Designing a minibinder against a 3D domain-containing protein from Phragmitibacter flavus

Target sequence: MGRLVLGFCLIGWLTGCGRSLPPFEPPMQRAPFQQVRATAYTHSERDHWKYGRRSALGTPLRAGEMNSAAADWSRWPAGTVFRVMETGQLYQVDDYGWALSGTNTIDLYKPDRSQMNAWGVRRVNLQILHWGDPRESWRVLYPRREHKHVARMLKQMR

Starting binder, 73 residues: QKFTARNATRKEFEYMLMWLEGYVEMGKSVELLIDDISVYLQVVHGLSKKEAKREAREVYKLLEREYERRRRQ

Structure prediction before any mutation:
């Protein structure tokens, strides 16, 4: 689970991933429409095609009618559903990552590297259709609290 | 127990009304808003696609009525 949280933080981060978190950004106010920075991620199919690419919830990472997204769960709890207004695509938060903890960046799952690279980094307008249950997020995160990026989220969910 | 447009909670209804207001402001189509309501009903209330679309259209009628009522004030 935690190993897949950092899908773009491969071998080169072994010494640094657990030690230095991104700078903390002030949380956005909750609203049905929000403007955010959106990045993209994928999981190498060659390395894990048999074992599936799994979210932090243990479900398969999805690309289709509903798409997986990673975020800081203290800001967008797991289960949050949003539409990226610029593309019309629907996403559900089911993942998190080291580089996202304490930030207002969301990370959009793409099924391959080409689509990930084509996305780059953009500011997008979200329509939040449903806010996930923070108690469910807590239940999933609490057993993983020894990891600093998870501890940061848990502290903010109090 | 089963969602219908008539039993939407006040909180749900007010939230969806904010969607309508935003869509009007941005010039987005009514059909996209109905699709959003349908998605919400499928995700949150477990309705099938067919049920969700039907109820989403009914919710929209209620939202439009309330939106116009507030504008006349």
């Amino acid at each position: 689970m935690g190993r897949l949280v950092l899908g773009f933080c491969l071998i080169g981060w072994l010494t640094g991933c657990g030690r230095s978190l991104p700078p903390f950004e002030p949380p956005m106010q909750r609203a049905p429409f929000q403007q955010v920075r959106a990045t993209a991620y994928t999981h190498s199919e060659r390395d894990h095609w048999k074992y599936g690419r799994r979210s932090a919830l243990g479900t398969p990472l999805r690309a289709g009618e509903m798409n997986s997204a990673a975020a800081d769960w203290s800001r967008w709890p797991a289960g949050t559903v949003f539409r990226v207004m610029e593309t019309g695509q629907l996403y559900q938060v089911d993942d998190y990552g080291w580089a996202l903890s304490g930030t207002n960046t969301i990370d959009l799952y793409k099924p391959d590297r080409s689509q990930m690279n084509a996305w780059g980094v953009r500011r997008v307008n979200l329509q939040i259709l449903h806010w996930g249950d923070p108690r469910e997020s807590w239940r999933v995160l609490y057993p993983r609290r020894e990891h600093k990026h998870v501890a940061r989220m848990l502290k903010q969910m109090r | 127990q089963k969602f219908t447009a008539r039993n939407a909670t006040r909180k749900e209804f007010e939230y969806m009304l904010m969607w309508l207001e935003g869509y009007v402001e941005m010039g987005k189509s009514v059909e996209l808003l109905i699709d959003d309501i349908s998605v919400y009903l499928q995700v949150v209330h477990g309705l099938s696609k067919k049920e969700a679309k039907r109820e989403a259209r009914e919710v929209y009628k209620l939202l439009e009525r309330e939106y116009e009522r507030r504008r006349r004030q």

The site was a patch of strands and neighboring loops. The binder's first helix lay along target Pro32, Phe33, Met85 and the stretch from Gln127 to Trp131. Its second helix crossed target Val81, Arg83, Leu90 and Gln127 through His130, and its third reached target Glu65. Every structure and outcome here came from computational prediction, and none was confirmed by experiment.

Each step changed the baseline, the best design up to that point.

Step 1. The change p.Asp36Glu was computed to be strongly unfavorable. On the second helix, binder Asp36 had formed a salt bridge with target Arg83, hydrogen-bonded to Gln127 and touched Leu129. Glutamate kept the charge, yet no reliable binding arrangement emerged. Its extra methylene probably made it too long for this spot.

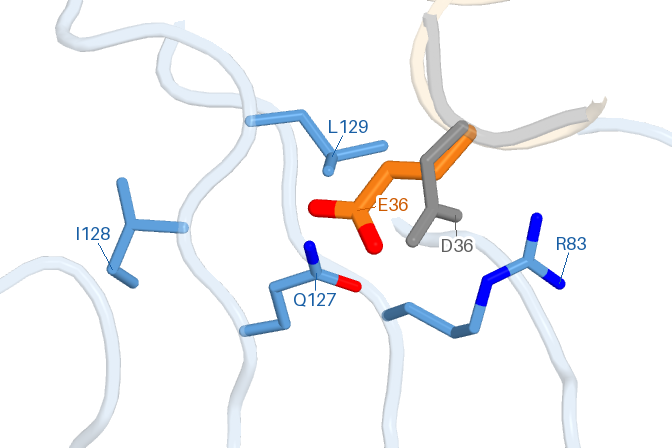
The change p.Asp36Glu, overlaid on the earlier pose beside target Arg83, Gln127 and Leu129, with the old side chain gray, the new one orange and target residues blue. Here and below, any dashes link polar atoms that lie close in one sampled model; the text goes by what most predictions agree on, which may be fewer bonds.

Step 2. One turn along the helix, p.Val39Ile was predicted to be very harmful. Binder Val39 had nestled against target Leu90 and Leu129. Isoleucine is equally at home among leucines, but the binder could no longer be placed with confidence, suggesting little room for another carbon.

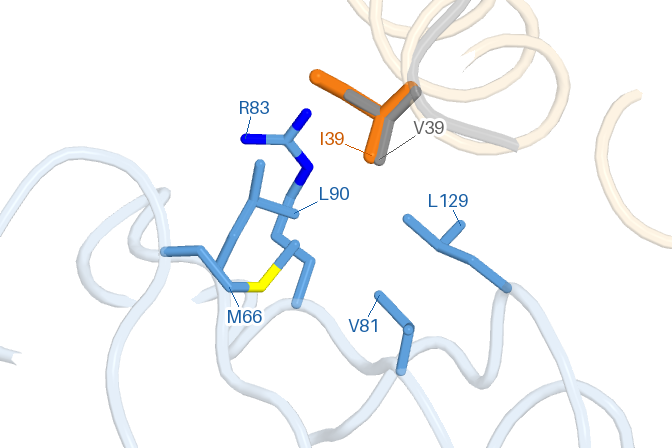
The change p.Val39Ile, with target Val81, Leu90 and Leu129.

Step 3. On the first helix, p.Tyr23Ala was computed to be highly unfavorable. Binder Tyr23 had spread its ring across target Phe33, Met85 and Gln127 and hydrogen-bonded to that glutamine. With alanine, the modelled complex became uncertain. Ring and hydroxyl went together, so this step could not separate their contributions.

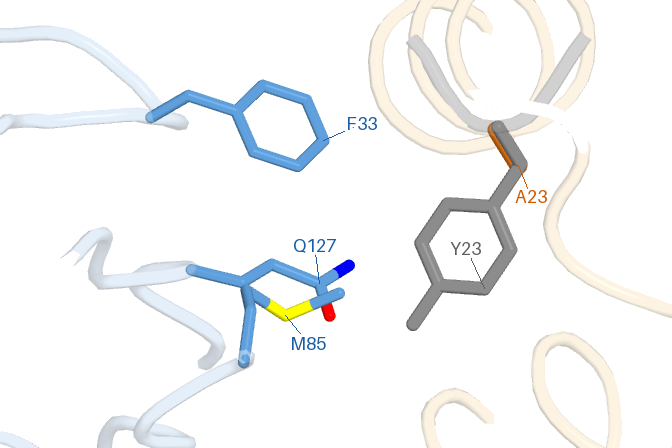
The change p.Tyr23Ala, overlaid on the earlier pose near target Phe33, Met85 and Gln127.

Step 4. The change p.Val39Leu was predicted to be severely harmful, and it left no dependable pose. Leucine branches farther from the backbone than isoleucine but is the same size. That both fared badly suggested the space beside target Leu90 and Leu129 suited the smaller valine.

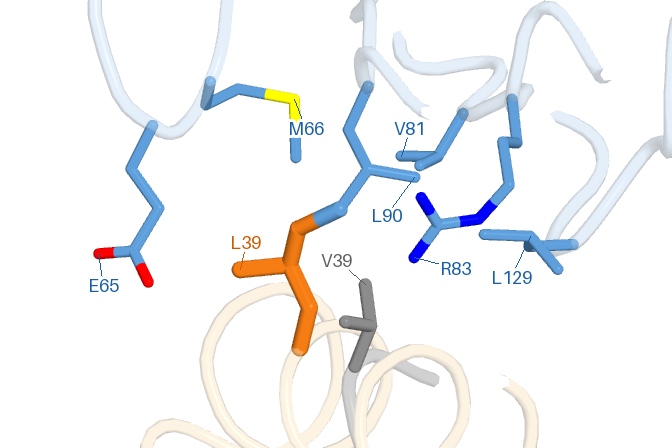
The change p.Val39Leu, with target Arg83, Leu90 and Leu129.

Step 5. Farther along the second helix, p.Val43Met was computed to be unfavorable. Methionine kept valine's contact with target Val81 and reached His130. Binder Trp19 also gained target Gln127, and binder Met26 gained target Met85 and Asn125. However, binder Tyr23 lost its contact with target Phe33 and its hydrogen bond to Gln127, while binder Leu32 left target Arg83. The longer side chain seemed to have shifted the whole binder at a net cost.

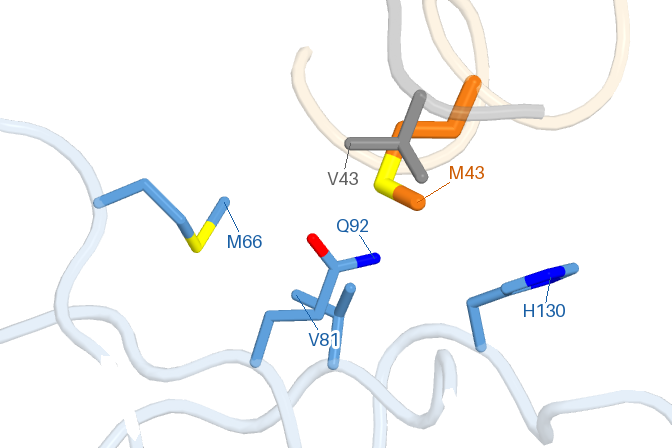
The change p.Val43Met, with target Val81 and His130.

Step 6. On the third helix, p.Lys49Arg was predicted to be harmful. Binder Lys49 had formed a salt bridge with target Glu65, and arginine did the same, so the contacts did not explain the decline. The starting design remained the baseline.

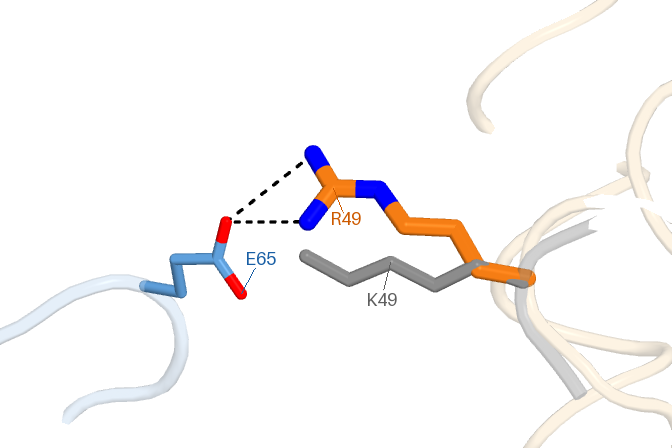
The change p.Lys49Arg, with target Glu65.

Step 7. The change p.Tyr15Phe was computed to be sharply unfavorable. On the first helix, binder Tyr15 had rested against target Pro32 and hydrogen-bonded to Trp131 and the backbone of Ile128. Phenylalanine lacks only the hydroxyl, yet the binder found no convincing position. Those hydrogen bonds probably anchored this end of the helix.

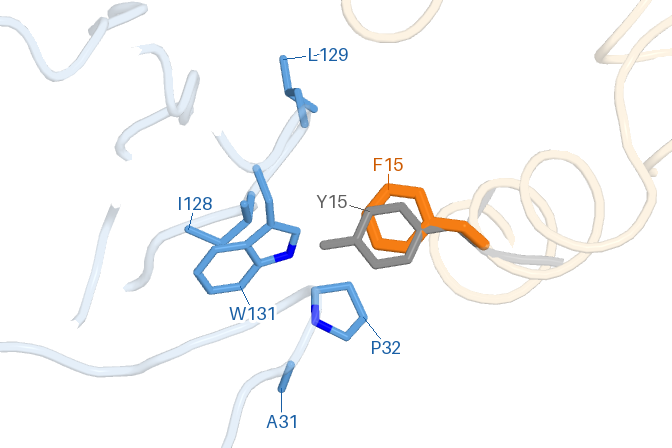
The change p.Tyr15Phe, overlaid on the earlier pose near target Pro32, Ile128 and Trp131.

Step 8. Near the start of the second helix, p.Leu32His was predicted to be very harmful. Binder Leu32 had leaned against target Arg83, whose side chain offers a nonpolar stem as well as a charged tip. Histidine gave no trustworthy complex, perhaps because a rigid, polar ring fitted there less well than leucine.

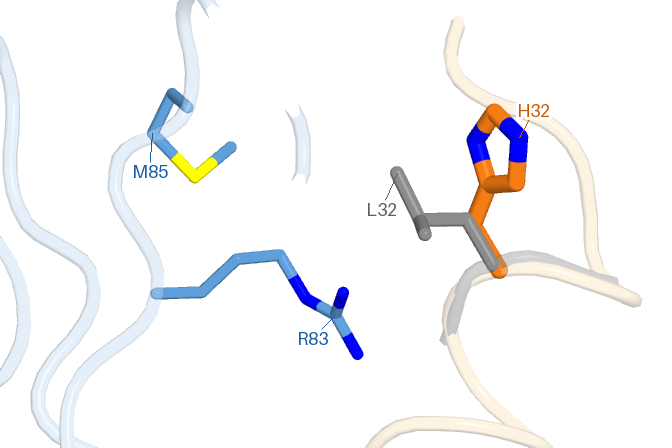
The change p.Leu32His, with target Arg83 and Met85.

Step 9. The change p.Met18Glu was computed to be favorable and entered the baseline. On the first helix, binder Met18 had touched only target Pro32, and glutamate did likewise, so no new contact accounted for the gain. Possibly its methylenes met the proline while its carboxylate stayed comfortably in water.

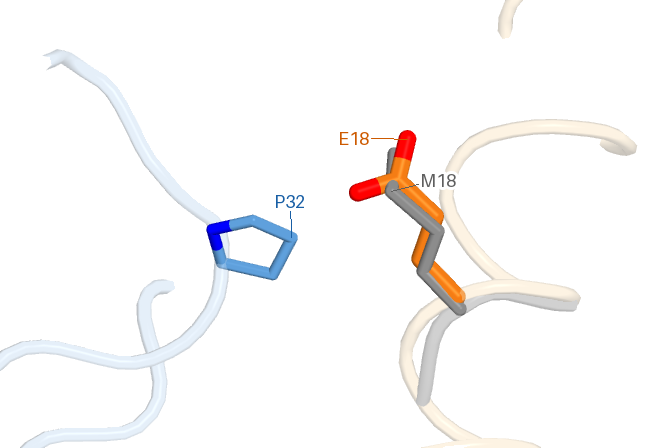
The change p.Met18Glu, with target Pro32.

Step 10. Against this new baseline, p.Glu18Leu was predicted to be markedly harmful. Leucine still touched target Pro32, leaving the contacts uninformative. Since glutamate had now outperformed both methionine and leucine, this binder position appeared to prefer a polar or charged tip.

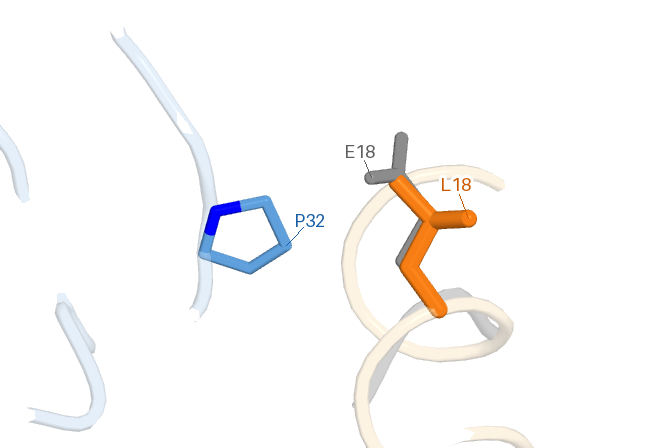
The change p.Glu18Leu, with target Pro32.

Step 11. The change p.Asp36Tyr was computed to be strongly unfavorable, with no credible pose. It removed the charge that had paired with target Arg83 and introduced a large ring beside Gln127 and Leu129. Crowding was an explanation that fitted both this result and that of glutamate in step 1.

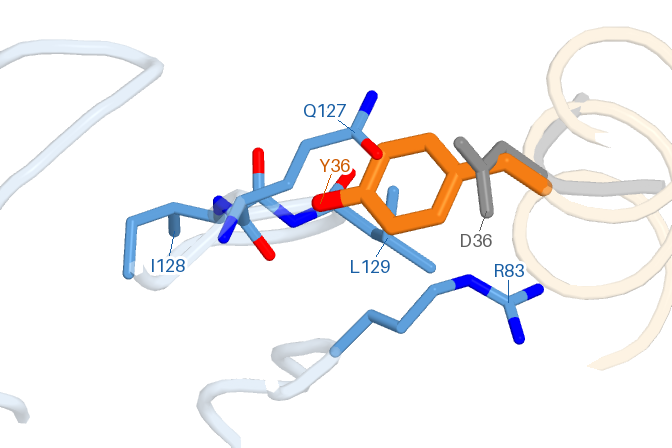
The change p.Asp36Tyr, overlaid on the earlier pose near target Arg83, Gln127 and Leu129.

Step 12. Back on the first helix, p.Glu18Phe was predicted to be severely harmful. Aromatic rings often stack well on proline, but replacing the glutamate beside target Pro32 left the binder's placement in doubt. This added to the impression that hydrophobic bulk did not suit binder position 18.

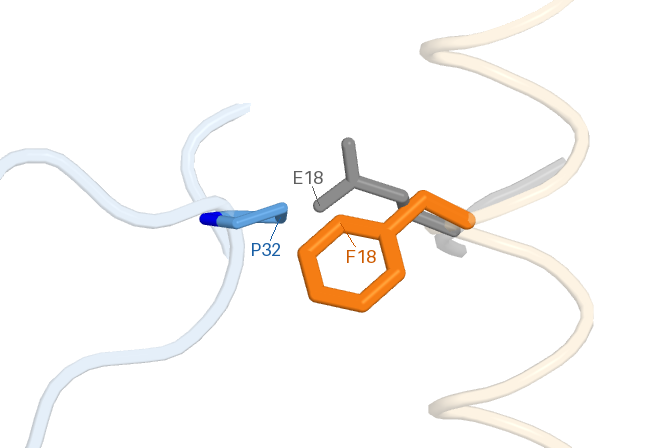
The change p.Glu18Phe, overlaid on the earlier pose near target Pro32.

Step 13. The change p.Lys49Ser was computed to be highly unfavorable. Short and uncharged, serine lost the salt bridge to target Glu65 and made no lasting contact in its place. The third helix apparently needed a long, positive side chain to reach the target.

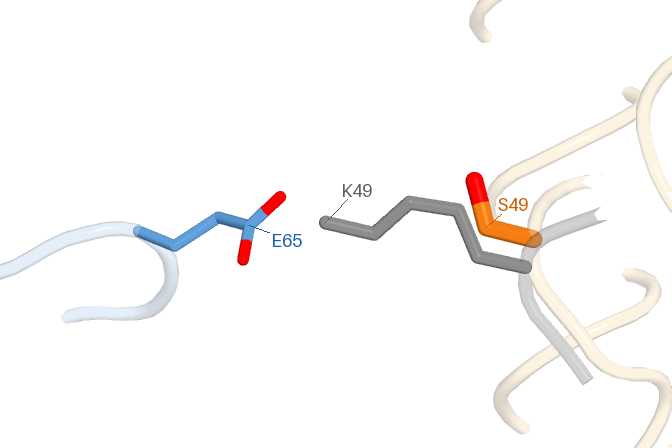
The change p.Lys49Ser, with target Glu65.

Step 14. The change p.Tyr23Phe was predicted to be helpful and joined Glu18 in the baseline. The ring kept its contacts with target Phe33, Met85 and Gln127 while giving up the hydrogen bond to Gln127. Nearby, binder Trp19 gained a hydrogen bond to the backbone of target Ile128. Together with step 3, this implied that the ring was what mattered here, whereas binder Tyr15 had also needed its hydroxyl.

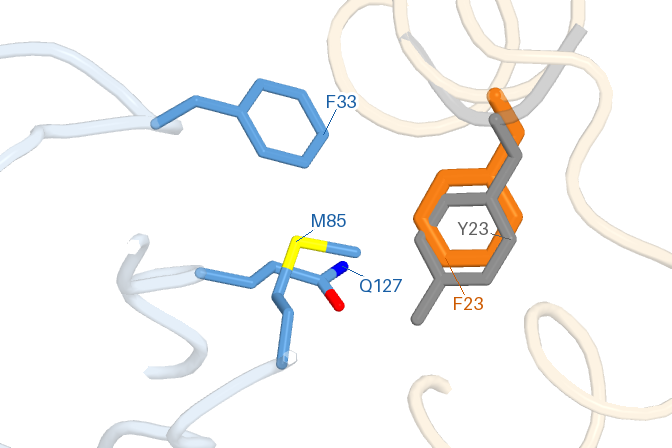
The change p.Tyr23Phe, with target Phe33, Met85 and Gln127.

Step 15. On the second helix, p.Val43Asn was computed to be very unfavorable, and the docking became unreliable. Asparagine is close to valine in size, but its amide is a poor partner for target Val81. With the methionine result, this pointed to a need for something both compact and nonpolar.

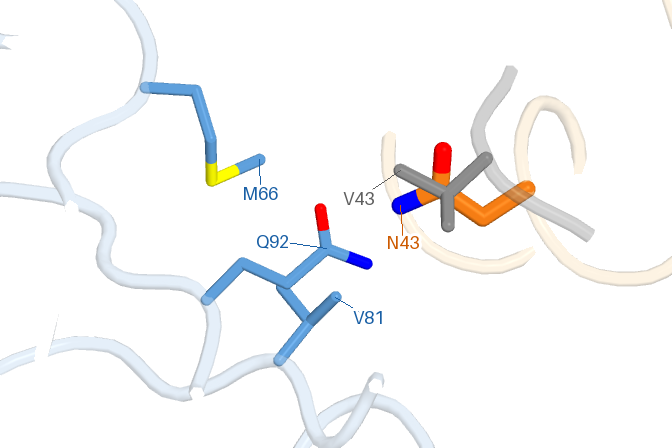
The change p.Val43Asn, with target Met66, Val81 and Gln92.

Step 16. The change p.Asp36Ser was predicted to be helpful and was carried forward. Serine replaced the salt bridge to target Arg83 with a hydrogen bond, kept the hydrogen bond to Gln127 and still touched Leu129, though it no longer pressed against Gln127. Binder Trp19 gained contacts with target Phe33 and Gln127, and binder Lys28, in a loop, hydrogen-bonded to the backbone of target Met85. A smaller residue may have let the binder settle closer, consistent with the poor results for glutamate and tyrosine.

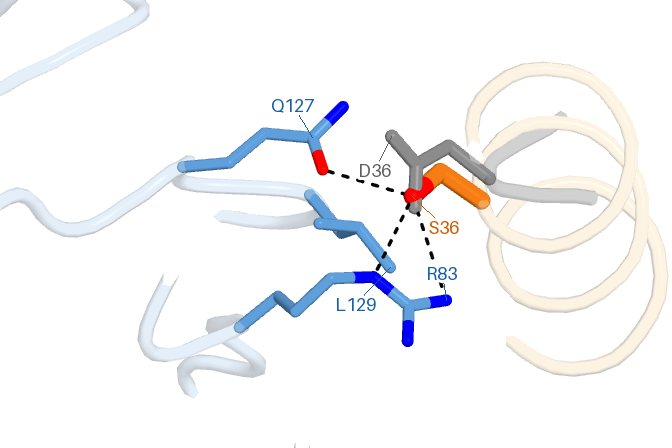
The change p.Asp36Ser, with target Arg83, Gln127 and Leu129.

Step 17. On this baseline, p.Lys49Arg was predicted to be harmless, scoring about the same, and lysine stayed. Either residue formed the salt bridge with target Glu65. The same change had been harmful in step 6, so its effect may have depended on the rest of the binder, though the contacts did not show how.

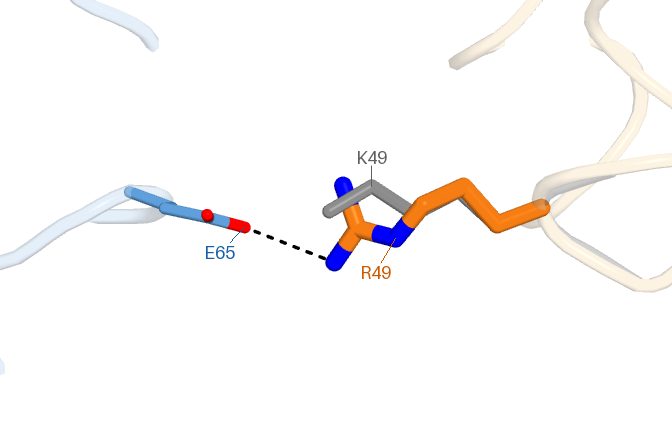
The change p.Lys49Arg, with target Glu65.

The best design overall carried p.Met18Glu/p.Tyr23Phe/p.Asp36Ser. It was computed to be far more favorable than the start, with a confidently predicted interface.

Final binder: QKFTARNATRKEFEYMLEWLEGFVEMGKSVELLIDSISVYLQVVHGLSKKEAKREAREVYKLLEREYERRRRQ

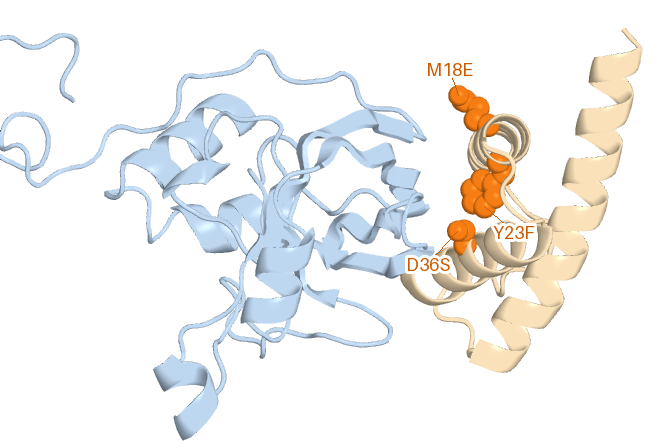
The final complex, with the target pale blue, the binder pale orange and the side chains that differ from the start as orange spheres.

So what did this target want? On the binder's first helix, the predictions favored tyrosine at 15, hydrogen-bonding to target Ile128 and Trp131, glutamate at 18 beside target Pro32, and phenylalanine at 23 over target Phe33, Met85 and Gln127. On the second, they favored leucine at 32 against target Arg83, a small hydrogen-bonding serine at 36 by Arg83 and Gln127, and compact valines at 39 and 43, facing target Leu90 and Leu129, and Val81 and His130, respectively. On the third, they favored a long positive residue at 49 for target Glu65, with arginine offering no advantage over lysine. Binder Trp19, Met26, Lys28, Asp35 and Val44 also contributed contacts but were never varied.

The predictions argued against enlarging binder positions 36, 39 or 43, putting histidine at 32 or asparagine at 43, and placing hydrophobic bulk at 18. They also weighed against removing the hydroxyl at 15, the ring at 23 or the charge at 49.